The binder, a 112-residue nanobody, covered a surface of a response regulatory domain-containing protein from Planctomycetota, made up of two helices, the strand between them and neighbouring loops. All structures and outcomes were computed, so changes in binding were predicted rather than measured. Numbering ran sequentially along each chain.

Target: MPKKVLVIDDNVDITRALTVRLRATGYELILAPDGATGLETARVERPDVILLDIRMPGIDGFEVNRRLKAIPELAEVPVIFLSAHTQGTVRQKAWAAGGECFLRKPYDAGQLMAVIEAVTGRTKSRST

Starting binder: EVQLVESGGGLVQAGGSLRLSCVASGIPIRFMDLAWYRQPPGNERDWVATIGNRGTYYADSVKGRFTVSRDNAKNTLYLQMNSLEPEDTATYYCWDITDQIWGQGTLVTVSS

Modelled complex:
């Protein structure tokens, strides 16, 4: 089955090449432009991994993650936080928020695929 | 600011064991999301193992043989490699997922 990747980011510039490369490796990319839409999409689509921008208008990524963790069907979905800033205490805050890991923006398709593989490998074998 | 330095590579016979080290600097390793990759001669880098906030993950080819761990006091990531096979011959790299920072690599050669 293709892995579903939900990206919750108000500034995601997902190129055609990124989508094509991810599909060629067995991924489906679903985009949500804000936290509220992201939460609704996650509940409906049941993604295998969520990429979640920390800074968004309205509810921010840490609040979105807290709400995801409160939904039993989504609590175990790995969340990769995204940020343009990784200095100071941001890594510690992301760690304390319970995300699976933390990825700096900008990223390309190769970097994204590497991170997804790194955090979803354990869950890939659940059907067996 | 984050820097990673691998060590512990070398020549080992098939069936043997080896432990690789990756010393981190810049921030405490407990807050880092780290992976091991390897590049066999003439090939691309392959993912080996990840240690993240909520757990560890392994490629199918190394499950049961390799173990990743952290020593927070030494700020060091380890890769324990058991039951080594000639196909495990590669340069092994430590990788900081967040900022995509690579170490210089350490060569492991497994002879039959």
């Amino acid at each position: 089955m293709p892995k579903k990747v939900l990206v919750i980011d108000d500034n995601v510039d997902i190129t055609r090449a990124l989508t094509v490369r991810l599909r060629a490796t067995g991924y489906e990319l679903i985009l949500a432009p804000d936290g509220a839409t992201g939460l609704e999409t996650a509940r409906v689509e049941r993604p295998d991994v969520i990429l979640l921008d920390i800074r968004m208008p309205g509810i921010d990524g840490f609040e979105v993650n807290r709400r995801l963790k409160a939904i039993p069907e989504l609590a175990e979905v790995p969340v990769i936080f995204l940020s343009a800033h990784t200095q100071g205490t941001v890594r510690q805050k992301a760690w304390a928020a319970g995300g699976e890991c933390f990825l700096r923006k900008p990223y390309d398709a190769g970097q994204l695929m590497a991170v997804i593989e790194a955090v979803t490998g354990r869950t890939k074998s659940r059907s067996t | 600011e984050v820097q990673l330095v691998e060590s512990g590579g070398g020549l080992v016979q098939a069936g043997g064991s080896l432990r690789l080290s990756c010393v981190a600097s810049g921030i405490p390793i407990r807050f880092m999301d780290l992976a091991w990759y390897r590049q066999p001669p003439g090939n691309e880098r392959d993912w080996v193992a990840t240690i993240g906030n909520r757990g560890t993950y392994y490629a199918d080819s190394v499950k049961g043989r390799f173990t990743v761990s952290r020593d927070n006091a030494k700020n060091t990531l380890y890769l324990q490699m058991n039951s080594l096979e000639p196909e495990d011959t590669a340069t092994y790299y430590c990788w900081d997922i967040t900022d995509q920072i690579w170490g210089q690599g350490t060569l492991v050669t497994v002879s039959s």

When glutamine 100 in CDR3 was changed to asparagine, binding was predicted to go up. Gln100 had hydrogen-bonded to target Gln111, whereas the shorter amide bonded to target Asp108. The backbone of binder Ile97 took up a bond to Gln111, so the gain may have come from engaging both. This mutant became the parent.

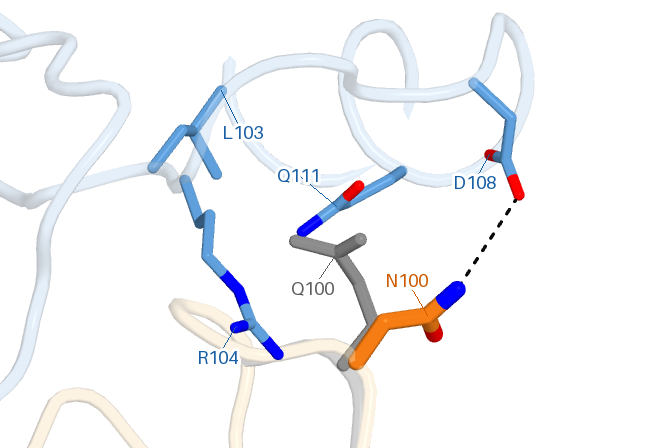
Glutamine 100 (old side chain, gray) to asparagine (new, orange), with target Arg104, Asp108 and Gln111 (blue). Each close-up shows one of several predicted models, with close polar atoms joined by dashes; the text follows the consensus of the predictions, so the two can differ.

The predicted outcome of glycine 55 to proline, in CDR2, was a loss of binding. Proline, which has no backbone NH, lost glycine's hydrogen bond to target Glu100. Binder Asn53 also lost its bonds to target Gly99 and Glu100, suggesting a distorted loop.

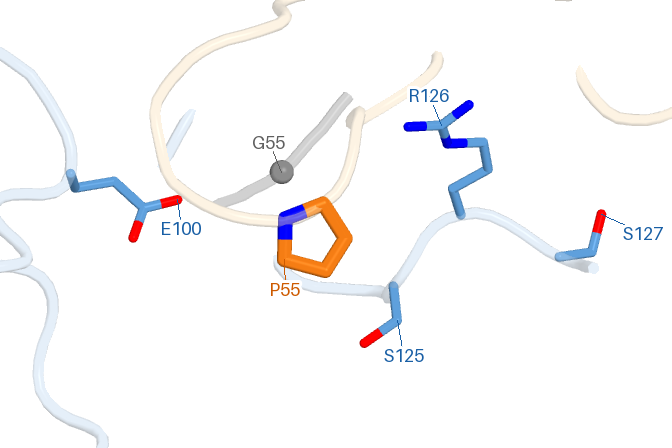
Glycine 55 to proline, with target Glu100 and Arg126.

Methionine 32 in CDR1 was mutated to valine, and predicted affinity worsened sharply. Both side chains only grazed target Arg91, so the contacts did not explain the loss.

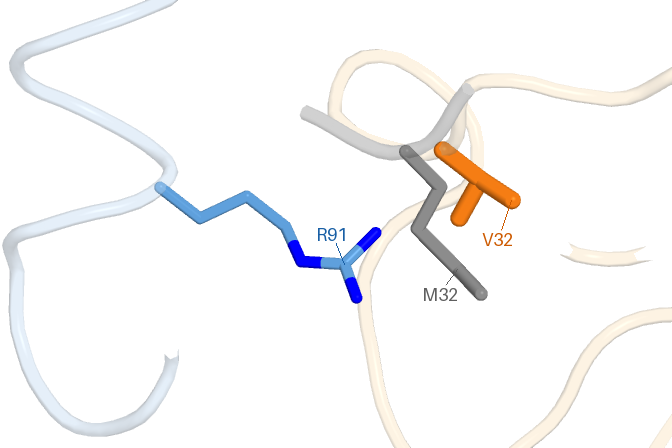
Methionine 32 to valine, with target Arg91.

When tyrosine 57 in CDR2 was changed to arginine, modelled binding went down. The tyrosine had hydrogen-bonded to target Glu100 and lain against Ala118 and Val119. Arginine formed a salt bridge with Glu100 and bonded to the target backbone, but binder Asn53 lost its hold on Glu100. The new polar contacts apparently could not replace the ring.

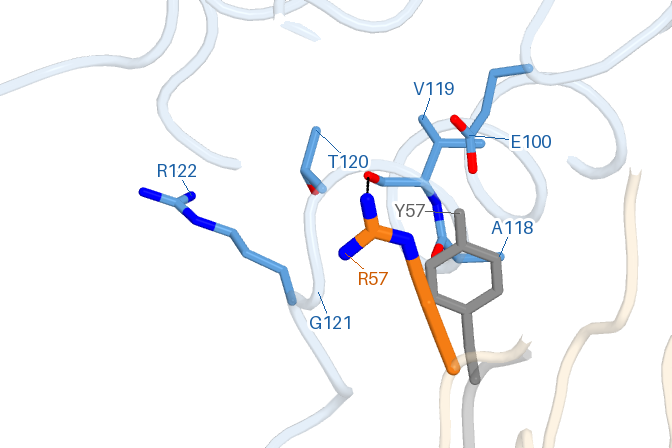
Tyrosine 57 to arginine, with target Glu100, Ala118 and Val119.

The outcome of aspartate 96 to asparagine, in CDR3, was no real change in predicted binding. The neutral amide gave up the salt bridge with target Arg91, while binder Ile97 settled against target Gln111, Ala114 and Val115. Either the bridge mattered little or this packing offset its loss. The parent was kept.

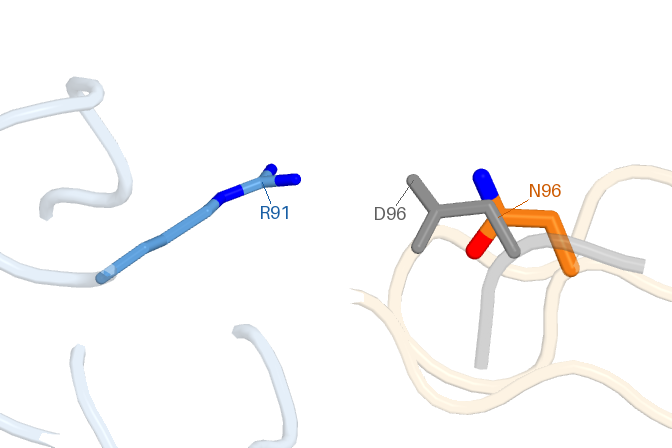
Aspartate 96 to asparagine, with target Arg91.

Aspartate 33 in CDR1 was mutated to leucine, and computed affinity fell steeply. Leucine kept the contact with target Cys101 and reached Val115, but could not reproduce the hydrogen bond to the backbone of target Phe102. This strand edge seemed to need a polar partner.

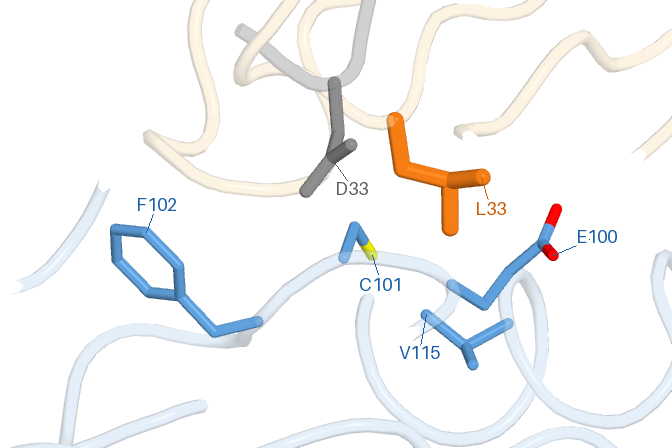
Aspartate 33 to leucine, with target Cys101, Phe102 and Val115.

When arginine 54 in CDR2 was changed to lysine, binding was predicted to rise. In the parent, the arginine had sat near the like charge of target Arg126. Lysine avoided that pairing and made a backbone hydrogen bond to target Glu100, and either effect could have helped. The mutation was carried forward.

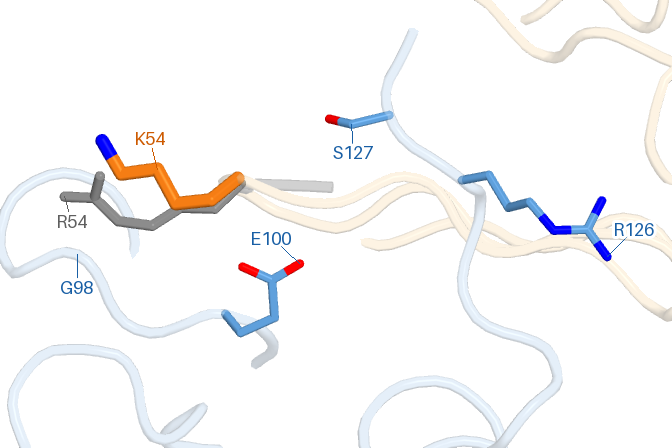
Arginine 54 to lysine, with target Glu100 and Arg126.

The modelled outcome of methionine 32 to phenylalanine was a loss of binding. The ring made fuller contact with target Arg91, while binder Lys63 lost touch with target Arg122 and Thr123. Given the valine result, methionine may have mattered mainly for shaping CDR1.

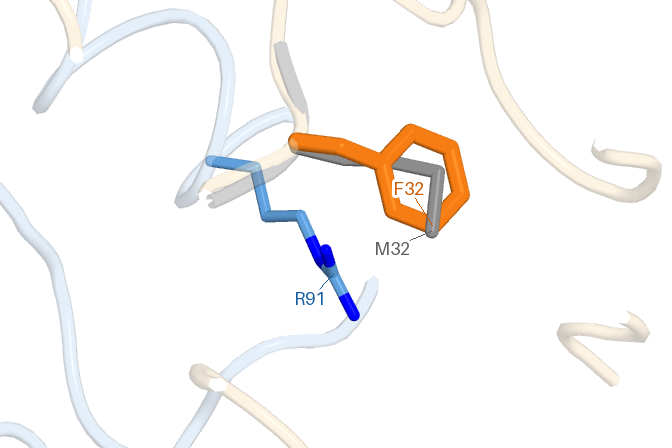
Methionine 32 to phenylalanine, with target Arg91.

Phenylalanine 31 in CDR1 was mutated to leucine, and predicted affinity dropped substantially. The ring had spanned target Arg91, Gln92 and Trp95. Leucine no longer reached Arg91, and binder Arg30 lost its backbone bond to target Trp95. This helix face probably required a broad, flat side chain.

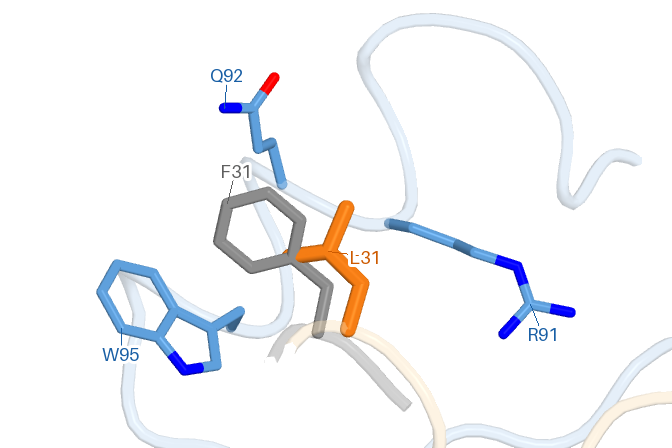
Phenylalanine 31 to leucine, with target Arg91, Gln92 and Trp95.

When tyrosine 57 to arginine was applied to the parent now carrying Lys54, predicted binding went far down. The salt bridge with target Glu100 formed again, but the ring's contact with target Ala118 was gone and binder Asn53 again parted from Glu100. Charge pairing appeared a poor substitute for tyrosine in both backgrounds.

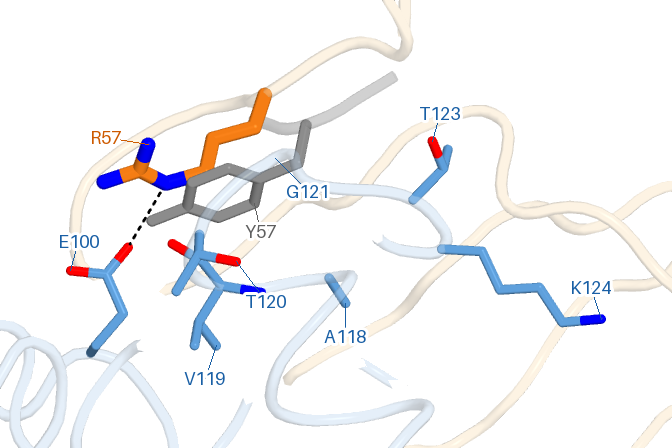
Tyrosine 57 to arginine, with target Glu100, Ala118 and Val119.

The computed outcome of aspartate 96 to threonine was a large loss of binding. The salt bridge with target Arg91 disappeared, as did the contact of binder Ile27 with that residue. Since asparagine had shed the bridge without penalty, threonine's branched shape was a likelier cause than the missing charge.

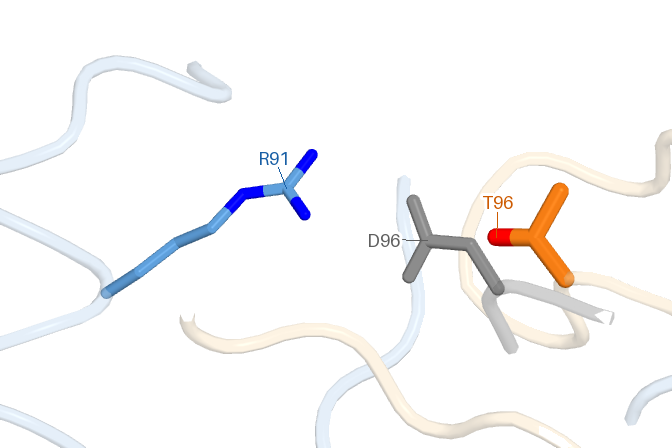
Aspartate 96 to threonine, with target Arg91.

Tyrosine 57 was mutated to serine, and modelled affinity worsened greatly. Serine only brushed target Ala118 and did not reach Glu100 or Val119, while binder Asn53 and Lys54 lost their backbone bonds to Glu100. As with arginine, removing the ring seemed to unsettle the neighbouring loop.

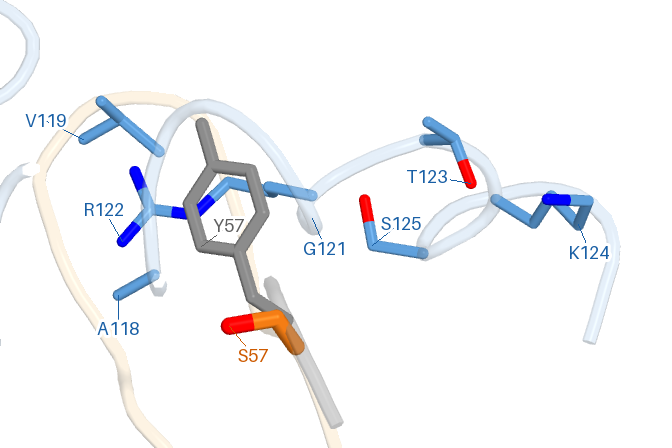
Tyrosine 57 to serine, with target Ala118 and Val119.

When tyrosine 58 in CDR2 was changed to threonine, binding was predicted to fall steeply. The tyrosine had rested against target Ser125, which threonine scarcely met. Binder Asn53 and Lys54 also lost their backbone bonds to target Glu100, pointing to an indirect effect on CDR2.

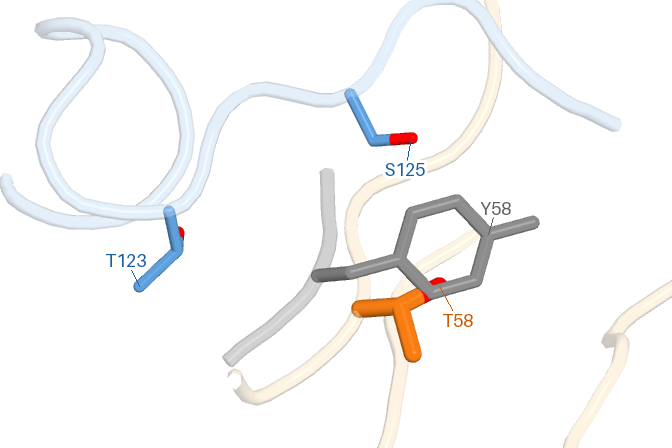
Tyrosine 58 to threonine, with target Thr123 and Ser125.

The outcome of tyrosine 58 to phenylalanine was essentially unchanged predicted binding. Phenylalanine made no lasting contact with the target, yet the CDR2 bonds to target Glu100 survived. The hydroxyl and the Ser125 contact thus appeared dispensable, with the ring probably supporting the binder's own structure. The parent was retained.

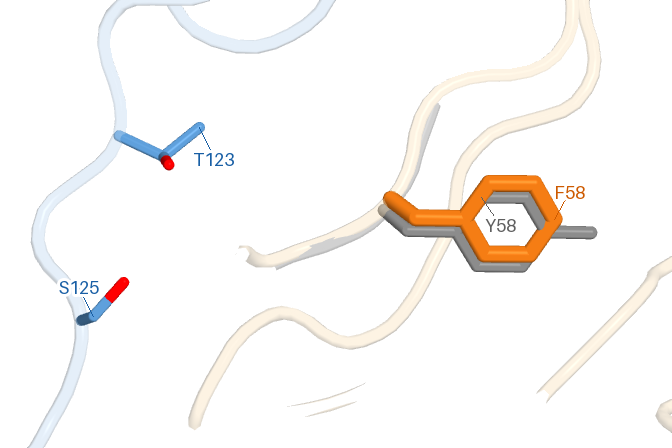
Tyrosine 58 to phenylalanine, with target Thr123 and Ser125.

Arginine 30 in CDR1 was mutated to glycine, and computed affinity worsened severely. The backbone hydrogen bond to target Trp95 was lost, as was the bond from binder Lys54 to target Glu100. Because Arg30 had bound through its main chain, glycine's flexibility may have let the loop slip.

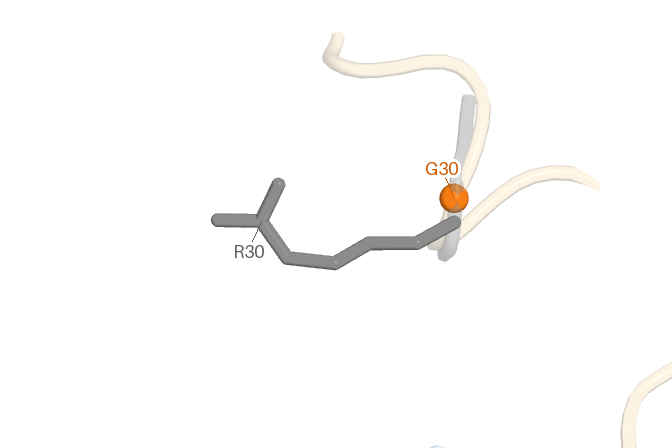
Arginine 30 to glycine, with no target residue close enough to be drawn.

When glycine 55 was changed to arginine, predicted binding went up. Unlike proline, arginine preserved the backbone bond to target Glu100. Its side chain also reached target Glu76, forming a salt bridge and a hydrogen bond to that residue's main chain. The gain plausibly came from adding this anchor while leaving the loop intact, and the mutation was kept.

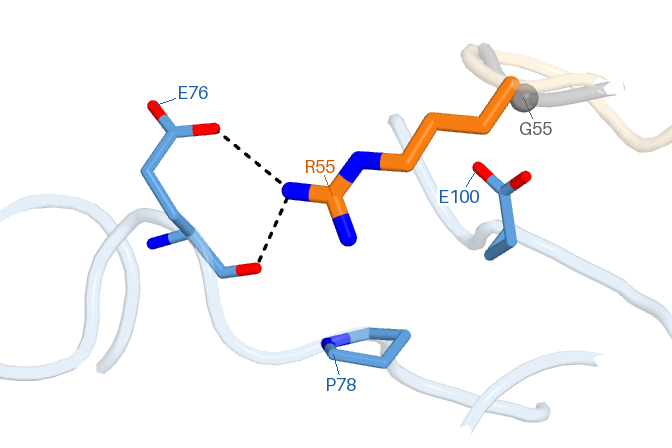
Glycine 55 to arginine, with target Glu76, Pro78 and Glu100.

The best design combined glutamine 100 to asparagine, arginine 54 to lysine and glycine 55 to arginine. It was predicted to bind far better than the starting nanobody, and its interface was modelled with confidence.

Final binder: EVQLVESGGGLVQAGGSLRLSCVASGIPIRFMDLAWYRQPPGNERDWVATIGNKRTYYADSVKGRFTVSRDNAKNTLYLQMNSLEPEDTATYYCWDITDNIWGQGTLVTVSS

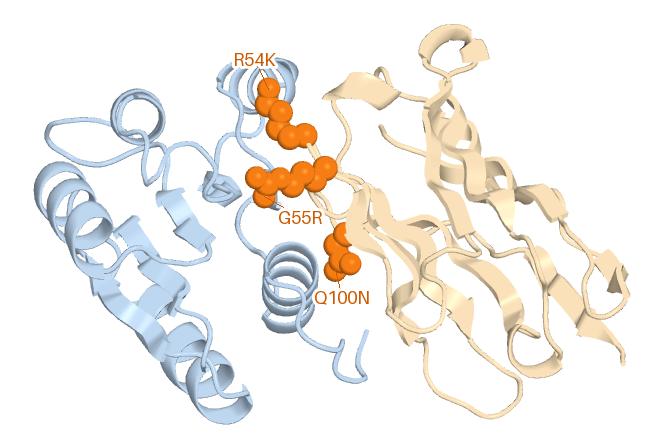
The whole final complex, with the target in pale blue, the binder in pale orange and the side chains that differ from the start as orange spheres.

Overall, the predictions favored a binder with aromatic rings against both target helices: Phe31 on target Gln92 and Trp95, and Tyr57 on target Ala118 and Val119 and the nearby Glu100. Between the helices, they favored polar partners for the target backbone, with binder Asp33 and Thr98 at the strand and Asn53 at the preceding loop. Binder Lys54 and Arg55 added backbone bonds to target Glu100, with Arg55 also pairing with Glu76. In CDR3, binder Asp99 bridged target Arg91 and Arg104, and the short amide of Asn100 suited target Asp108.

Binder positions with little side-chain contact also mattered: the models preferred arginine at 30, methionine at 32, an aromatic ring at 58, and aspartate or asparagine at 96. They disfavored glycine at 30, leucine at 31 or 33, proline at 55, threonine at 58 or 96, and giving up the ring at 57, even in exchange for a salt bridge.